Substitutions in a nanobody designed against an HD domain-containing protein

Target, an HD domain-containing protein from Flavobacteriaceae (possibly one domain of it): MTAMTIKSITRYCSEILQNDKCKNLPFHNFAHTQEVIDNVFLISNAIGLQPKEVDFIAIAACFHDTGFSETYEGHEEVSKRLAAQYLSKTNCSQTEIERVLSCIDATKMPQNPLNVYDKVLCDADLFHLGTTNYMYRNMLLRKEWELFCDTVMTDKEWHLLNIKFLEEYRFKTAYGKEVLEKGKQENLNKLKQLIRIR

Starting nanobody, numbered sequentially along the chain: QGQLVESGGGLVQPGGSLRLSCADAGDGFSVTSMAWYRQAPGKERELVARIRRDGGAYYADFVKGRFTISRDNAKSTLYLQMNSLKPEDTAMYYCARKKLRAYDYDGYYYWGQGTRVTVSA

Predicted complex (target, then binder):
């Protein structure tokens, strides 16, 4: 890994996300990117990764949503291109760049991580599914689809979509399986209760 | 089940017109973009036109001025008015609807069985 700090890369990516096309996204904004970076460090520490290993994942987290500056659909391919373009101008080896790109690629839905680094970023990206912040974050995504994607659902349609997702989704890391799955089940139960009331 | 049924294809002379319809028996018609694609023998499917839920339309370059996409959200029906038809428009025409998943706006597409359009003298 180069002498480039995560702080400087984070600042660079935050400026990309200030683009007029994406700066007002309710969910996929820089605050989300910062949360994912923080979650990468939390999960990586919990599962015992070395600092050098974590740096690659953190760089991938910085870039993983930068593609929203150009497109909503297929943003991960644009994010990979932006990451490769930036890192090719640094001291990163081709192998290091490819590791970062693999992590970003793994965040495409449905997630298909190939190694532990991919798994960390995948769990970090969807960390909120296992937390008490889930309902708020989920409401932001719904608002984003309404405002930026011309997609409007009834409460029932939205909750059923998310119930199906939570029933099928599984966290990938040991931390995700041992800690986040419990919170995810609690959130799933809350969604199911909402359908019964409404 | 997410069933898309196309109709309105047929044989027409060059310069003629056809109106394609696509009925969507499934839920969710009014929540997403709808599209027409076409596939000539031996070629890949290609986008013809896309229309947003609010009526905003996009057309492939080869279509400009000849085709009009429209939708009736109350009837869950997608239309493609095709005018000034050319032999190059001969293809199987498919309607498509994106199935969304939570956290996956890209989703994947449901396709109909298609309706054949043949433009020949």
């Amino acid at each position: 890994m180069t002498a480039m700090t995560i702080k400087s890369i984070t600042r660079y990516c935050s400026e990309i996300l200030q683009n007029d096309k994406c700066k007002n996204l309710p969910f996929h904004n820089f605050a989300h990117t910062q949360e994912v970076i923080d979650n990468v460090f939390l999960i990586s520490n919990a599962i015992g990764l070395q600092p050098k290993e974590v740096d690659f994942i953190a760089i991938a987290a910085c870039f993983h949503d930068t593609g929203f500056s150009e497109t909503y659909e297929g943003h991960e391919e644009v994010s990979k291109r932006l990451a490769a373009q930036y890192l090719s101008k640094t001291n990163c080896s081709q192998t290091e760049i490819e590791r970062v790109l693999s992590c970003i690629d793994a965040t495409k839905m449905p997630q298909n991580p190939l190694n532990v680094y991919d798994k960390v970023l995948c769990d970090a990206d969807l960390f909120h599914l296992g937390t008490t912040n889930y309902m708020y974050r989920n409401m932001l995504l719904r608002k984003e689809w309404e405002l930026f994607c011309d997609t409007v659902m009834t409460d029932k349609e939205w909750h059923l979509l998310n119930i199906k997702f939570l029933e099928e989704y599984r966290f990938k890391t040991a931390y995700g399986k041992e800690v986040l799955e419990k919170g995810k089940q609690e959130n799933l139960n809350k969604l199911k209760q909402l359908i019964r009331i409404r | 089940q997410g069933q898309l049924v196309e109709s309105g294809g047929g044989l027409v002379q060059p310069g003629g017109s056809l109106r394609l319809s696509c009925a969507d028996a499934g839920d969710g018609f009014s929540v997403t973009s709808m599209a027409w694609y076409r596939q000539a023998p031996g070629k890949e499917r290609e986008l013809v036109a896309r229309i947003r839920r609010d009526g905003g339309a996009y057309y492939a370059d080869f279509v400009k001025g000849r085709f009009t996409i429209s939708r009736d959200n109350a009837k869950s029906t997608l239309y493609l008015q095709m005018n000034s038809l050319k032999p190059e428009d001969t293809a199987m025409y498919y309607c498509a609807r994106k199935k969304l998943r939570a956290y996956d706006y890209d989703g994947y597409y449901y396709w109909g069985q298609g309706t054949r359009v043949t433009v020949s003298a």

All structures and binding effects described here are computed, and none is measured.

Round 1. V31A/M34L changes CDR1 of the starting design, the first template. Binder Val31 rests against target Met153, while binder Met34 has no steady contact. Predicted binding is stronger, and the variant becomes the template. Ala31 forms a backbone-to-backbone hydrogen bond with target Val152, Leu34 stays out of the interface, and binder Leu100 now meets target Thr151 and Met153. A smaller residue at 31 may let this target loop settle closer, though the two substitutions are not tested apart.

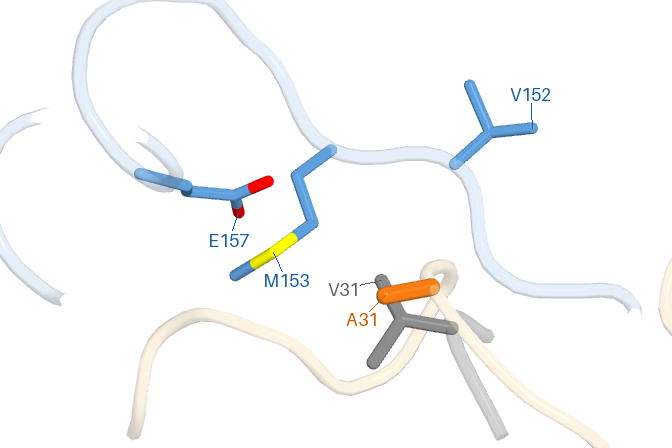
V31A beside target Val152, Met153 and Glu157, with the old side chain gray, the new one orange and target residues blue. Each close-up shows one of several predicted models, with close polar atoms joined by dashes; the description keeps to bonds found in a majority of the models.

Round 2. D106G removes a CDR3 carboxylate that hydrogen-bonds to the backbone of target Gly74 and pairs with target Lys108, while lying near the target's Glu76. Predicted affinity increases, and Gly106 is carried forward. The glycine has no lasting contact, but binder Tyr105 gains target Gly74 and His75, and binder Thr32 bonds to target Thr151. Binder Ala102 loses target Leu161. Relief of charge repulsion, or added backbone freedom, may outweigh the lost salt bridge.

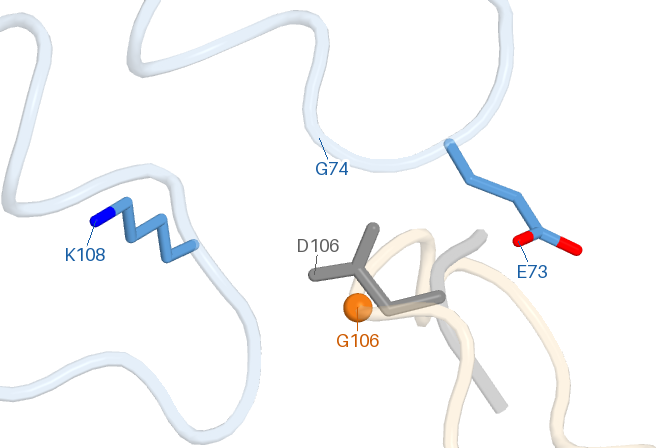
D106G with target Glu73, Gly74 and Lys108.

Round 3. S33H/R52K/G107H alters two binder partners of target Asp150: Ser33, which hydrogen-bonds to it, and Arg52, which forms a salt bridge. Binder Gly107 only grazes target Glu73. The variant scores below the template. His33 and Lys52 stay near Asp150 but lose both polar bonds, while His107 gains a hydrogen bond to Glu73. The looser hold on Asp150 probably costs more than the new bond returns.

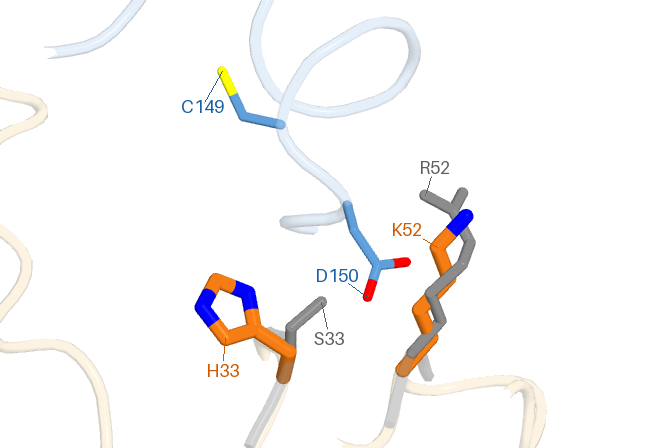
R52K and S33H with target Cys149 and Asp150.

Round 4. K98P/R101K/Y108S falls within CDR3. Binder Lys98 has a salt bridge to target Glu73, Arg101 brushes target Trp145 and Leu161, and Tyr108 brushes target Met109. The variant is more likely to bind, by the model, and becomes the template. Pro98 and Ser108 make no steady contact, and Lys101 remains marginal. Binder Ala102 regains target Leu161, and binder Tyr105 gains target Trp145 and the Cys149 backbone, though a few contacts elsewhere lapse. The benefit may come from loop shape, which proline can restrict, but no single substitution can be credited.

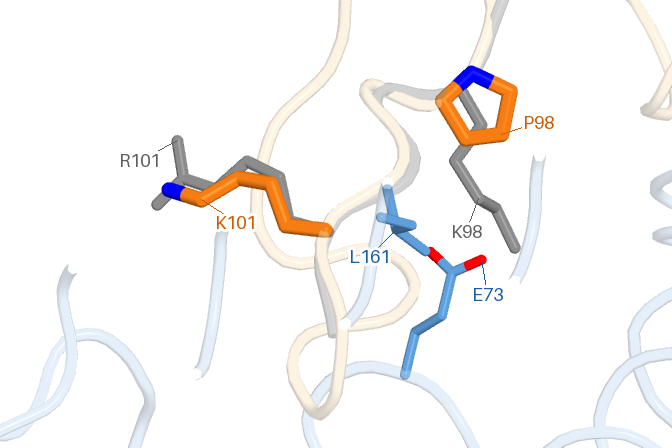
R101K and K98P with target Glu73 and Leu161.

Round 5. In A31T/D104V/Y105S, binder Ala31 starts out bonded to the backbone of target Val152, and Asp104 lies against target Met109. Binder Tyr105 sits among target Tyr72, Glu73, Trp145, Cys149 and Thr151, hydrogen-bonding to the last two. Predicted binding is much weaker. Thr31 and Val104 preserve their positions' contacts, whereas Ser105 keeps only Tyr72 and adds a hydrogen bond to target His75. Loss of the aromatic ring is the likeliest cause.

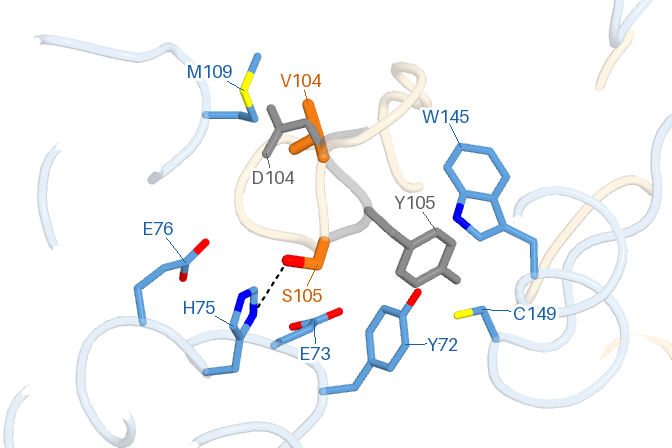
Y105S and D104V amid target Tyr72, Glu73, His75, Met109, Trp145 and Cys149.

Round 6. R53K/Y105V/Y109N replaces binder Arg53, which lies along target Asp150 and Val152 with a backbone hydrogen bond to the former. It also replaces Tyr105, between target Tyr72 and Trp145, and Tyr109, which bonds to target Glu73. The variant scores far below the template. It cannot be placed reliably on the target, so its contacts are unknown. Valine may be too short to fill the tyrosine's site at 105, but the other substitutions could contribute.

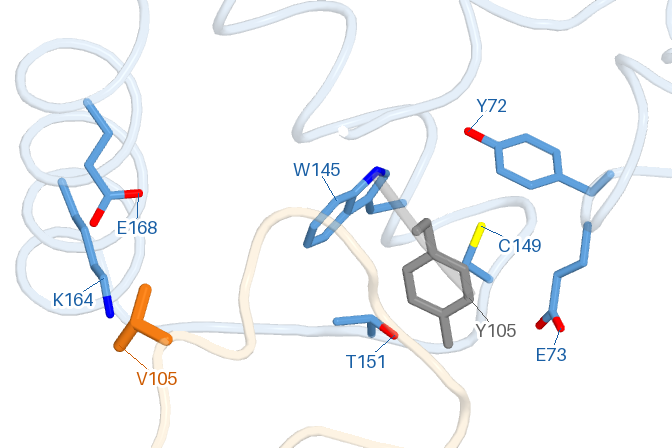
Y105V laid onto the template's pose, near target Tyr72, Glu73, Trp145, Cys149 and Thr151.

Round 7. Y103S acts on a binder tyrosine surrounded by target Phe27, Leu126, His128, Leu129, Leu141 and Phe165, with a hydrogen bond to His128. Predicted affinity decreases sharply, and no dependable binding arrangement emerges. This single substitution suggests that Tyr103 is an anchor. Serine retains a hydroxyl but has neither the reach nor the nonpolar surface to fill this largely hydrophobic pocket.

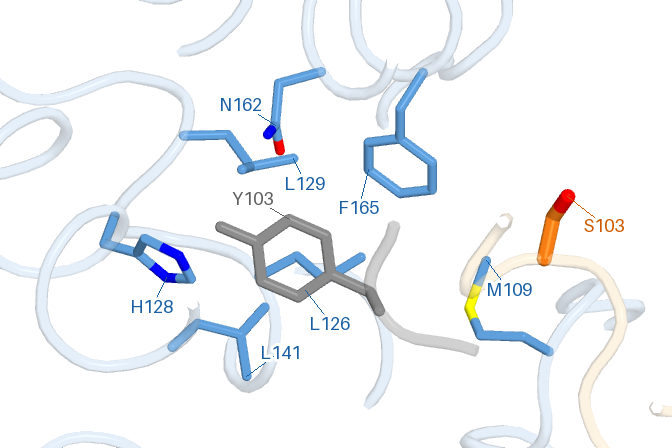
Y103S overlaid on the template's pose, among target Leu126, His128, Leu129, Leu141 and Phe165.

Round 8. T32R/D104N changes binder Thr32, which touches target Thr151, and Asp104, which touches target Met109. The pair is predicted to weaken binding. Asn104 still meets Met109, but Arg32 only skims target Asp150 and Thr151, and binder Tyr105 loses its packing against Thr151. A long arginine may fit this spot less well than threonine, although the lost charge at 104 could also matter.

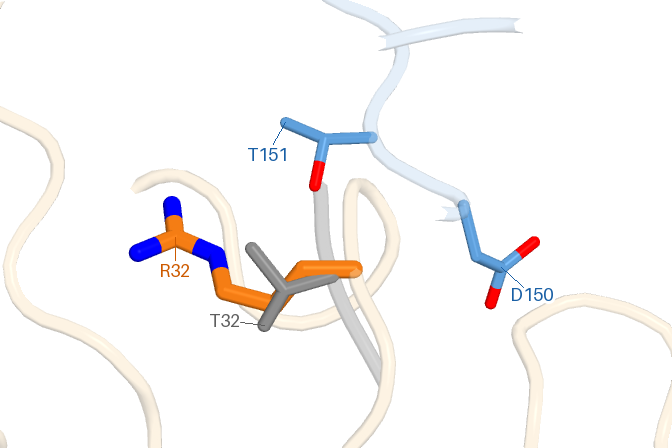
T32R next to target Asp150 and Thr151.

Round 9. R53N/K101W exchanges binder Arg53, on target Asp150 and Val152, and Lys101, in light contact with target Trp145 and Leu161. By the model, the variant is far less likely to bind. Asn53 keeps the backbone hydrogen bond but loses the packing, and Trp101 reaches target Lys164, Phe165 and Glu168. Binder Thr32 and Tyr105 no longer rest on target Thr151, nor Ala102 on target Leu161. The tryptophan's new contacts apparently fail to offset these losses, and its bulk may cause some of them.

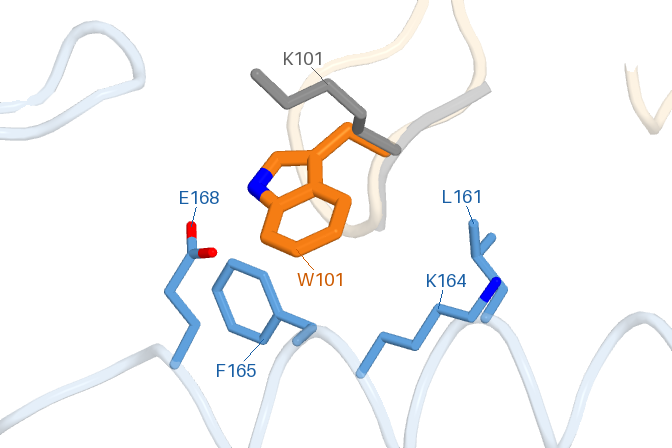
K101W with target Leu161, Lys164, Phe165 and Glu168.

Round 10. Y105W/G106H enlarges binder Tyr105, which spans from target Tyr72 to Thr151, and Gly106, which grazes target Glu73. Predicted binding is far weaker. Trp105 retains target Tyr72, Trp145, Cys149 and the Thr151 hydrogen bond, but loses the bond to the Cys149 backbone and the packing on Glu73 and Thr151. His106 lies against Glu73, whose bond to binder Tyr109 disappears. Two larger neighbours may crowd this site.

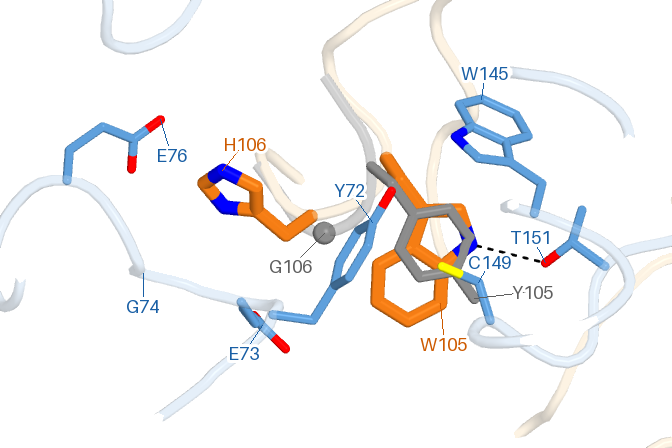
Y105W and G106H with target Tyr72, Glu73, Trp145, Cys149 and Thr151.

Round 11. Y105F removes only the hydroxyl from binder Tyr105, a residue that hydrogen-bonds to target Thr151 and the Cys149 backbone. The variant scores below the template. Phe105 keeps target Tyr72 but otherwise shifts to target His28, His75 and Leu141, with a backbone bond to Gly74. The hydroxyl seems to hold the ring toward Cys149 and Thr151, which a ring alone does not achieve.

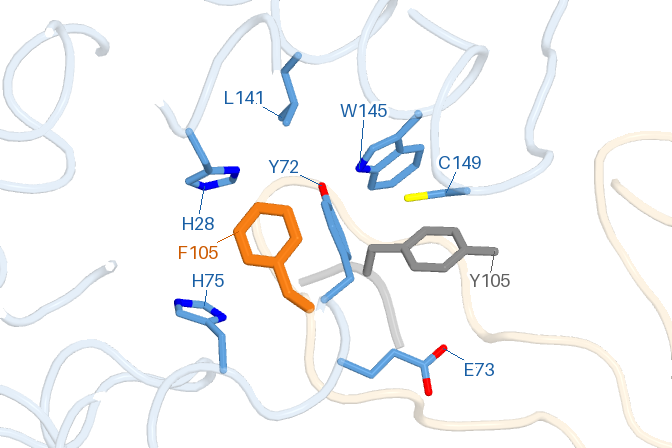
Y105F among target His28, Tyr72, His75, Leu141, Trp145 and Cys149.

Round 12. R53M/Y103T replaces binder Arg53, beside target Asp150 and Val152, and Tyr103, in the pocket around target His128. Predicted affinity decreases greatly, and the model settles on no reliable complex. As in round 7, a small polar residue probably leaves the pocket unfilled. The share due to Met53 cannot be separated out.

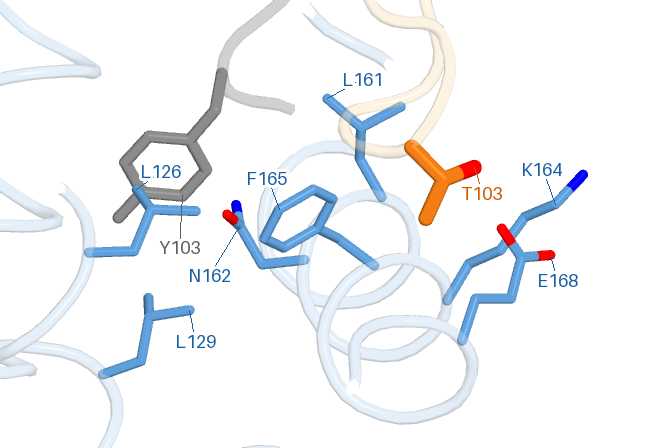
Y103T laid onto the template's pose, near target Leu126, Leu129, Leu161, Asn162 and Phe165.

Round 13. R52N shortens and neutralizes the binder residue that forms a salt bridge with target Asp150. The substitution is predicted to weaken binding. Asn52 still touches Asp150, but the bridge is gone, with no other contact changed. Lysine also loses it in round 3, so arginine's reach and guanidinium geometry probably matter alongside its charge.

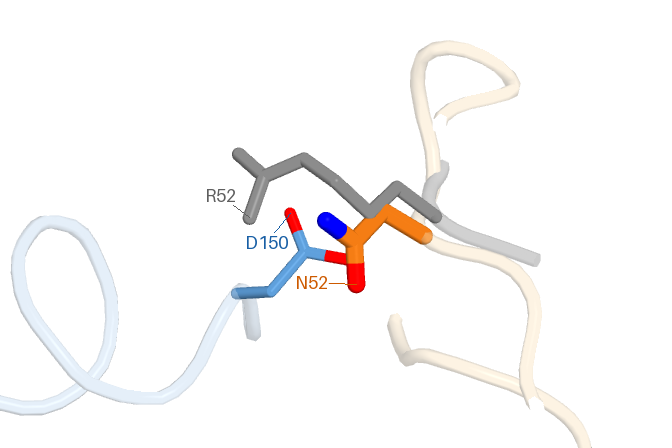
R52N facing target Asp150.

Round 14. L100F/A102D/D104N alters binder Leu100, on target Thr151 and Met153; Ala102, against target Leu161, Asn162 and Phe165; and Asp104, on target Met109. The variant scores far below the template. No trustworthy placement is available to show new contacts. Forcing the charged Asp102 against a mostly nonpolar helix face is a plausible cause, though the bulkier Phe100 and the neutral Asn104 may add to it.

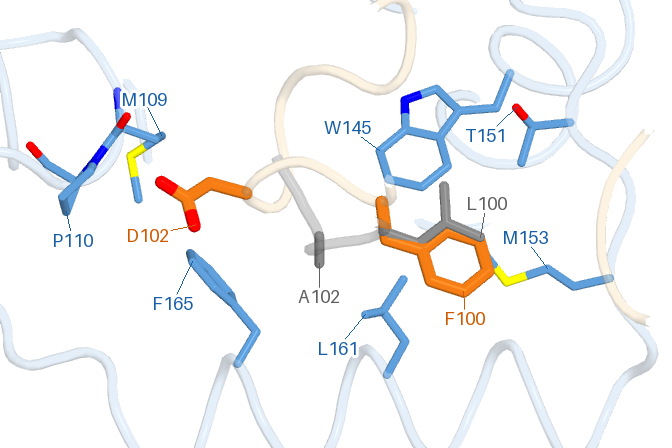
L100F and A102D with target Trp145, Thr151, Met153, Leu161 and Phe165.

Round 15. R53Y puts an aromatic ring where binder Arg53 lies across target Asp150 and Val152. The model finds this variant much less likely to bind, and its position on the target is uncertain. The effect belongs to position 53 alone, but there are no contacts to explain it. A flexible, positive side chain may suit the surface near Asp150 better than a rigid, neutral ring.

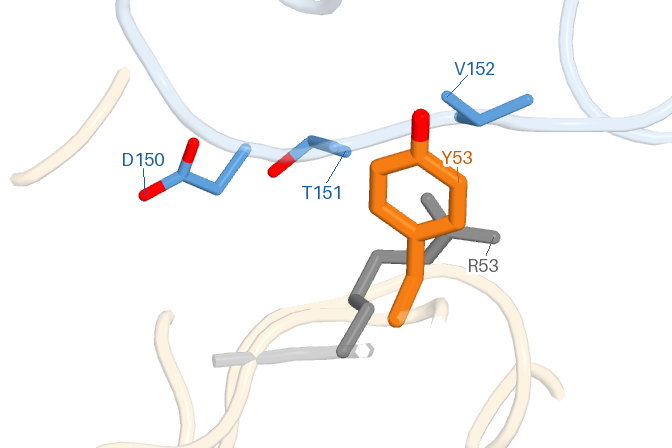
R53Y beside target Asp150, Thr151 and Val152.

Round 16. A31Y enlarges binder Ala31, whose contact is a backbone hydrogen bond with target Val152. Predicted binding is weaker. Tyr31 keeps that bond, touches target Met153 and Glu157, and hydrogen-bonds to Glu157. Binder Thr32 and Arg53 also gain hydrogen bonds, but Ala102 loses target Leu161 and Tyr105 loses its packing on target Thr151. The added bulk in CDR1 may disturb the seating of CDR3.

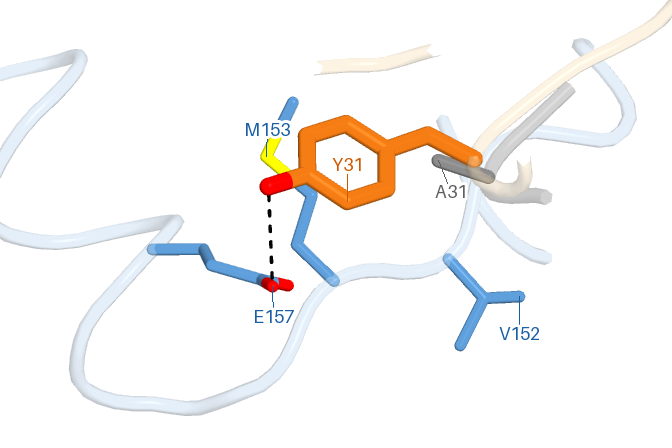
A31Y with target Val152, Met153 and Glu157.

Round 17. T32G/R52K/P98K changes binder Thr32, on target Thr151; Arg52, paired with target Asp150; and Pro98, which has no steady contact. Predicted affinity decreases. Lys98 restores the salt bridge to target Glu73, but Lys52 loses the one to Asp150 and Gly32 hardly reaches the target. Binder Tyr105 trades target Trp145 for His28, and Ala102 leaves target Leu161, undoing contact changes from round 4. Both the looser hold on Asp150 and a shifted CDR3 may contribute.

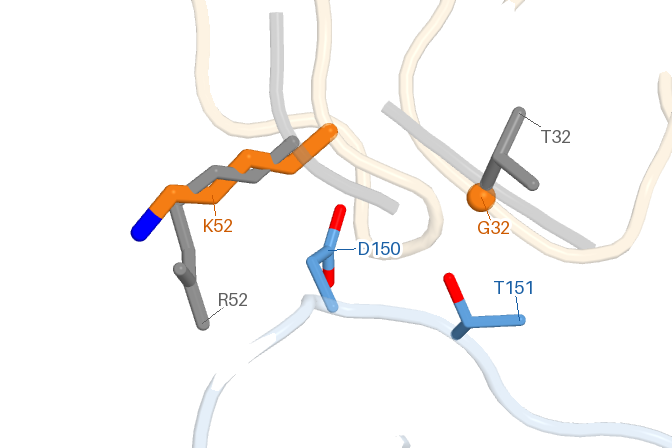
T32G and R52K with target Asp150 and Thr151.

The best design overall is the template from round 4. It carries V31A/M34L/K98P/R101K/D106G/Y108S and scores far above the starting design, with moderate confidence in its predicted interface.

Final sequence: QGQLVESGGGLVQPGGSLRLSCADAGDGFSATSLAWYRQAPGKERELVARIRRDGGAYYADFVKGRFTISRDNAKSTLYLQMNSLKPEDTAMYYCARPKLKAYDYGGSYYWGQGTRVTVSA

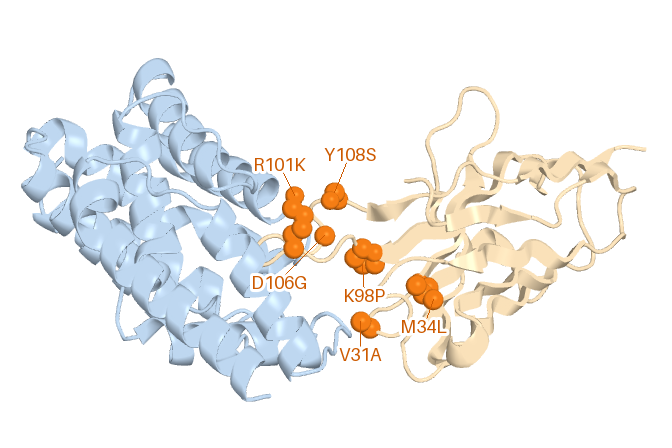
The whole final complex, with the target pale blue, the binder pale orange and side chains that differ from the start as orange spheres.

The predictions favor a binder built around two CDR3 tyrosines. Tyr103 fills the hydrophobic pocket lined by target Phe27, Leu126, Leu129, Leu141 and Phe165, and bonds to His128. Tyr105 supplies a ring for target Tyr72 and Trp145 and hydrogen bonds for target Cys149 and Thr151, and even phenylalanine falls short there. Nearby, a small nonpolar residue at binder position 102 and leucine at 100 appear suitable, though they are only tested in combination.

The target loop from Asp150 to Met153 is the other main hold. The model prefers binder Arg52 for its salt bridge and Arg53 alongside it, supported by compact CDR1 residues: Ala31, Thr32 and Ser33. It also prefers glycine to aspartate at binder position 106, near the target's acidic Glu73 and Glu76. Binder Pro98, Lys101 and Ser108 are supported as a group.

The predictions argue against shrinking either anchoring tyrosine, replacing either CDR2 arginine and, less certainly, placing a charge at binder position 102. They also discourage adding bulk merely to gain contacts: variants with large rings at binder positions 31, 101, 106 or 107 make new contacts yet score below their templates.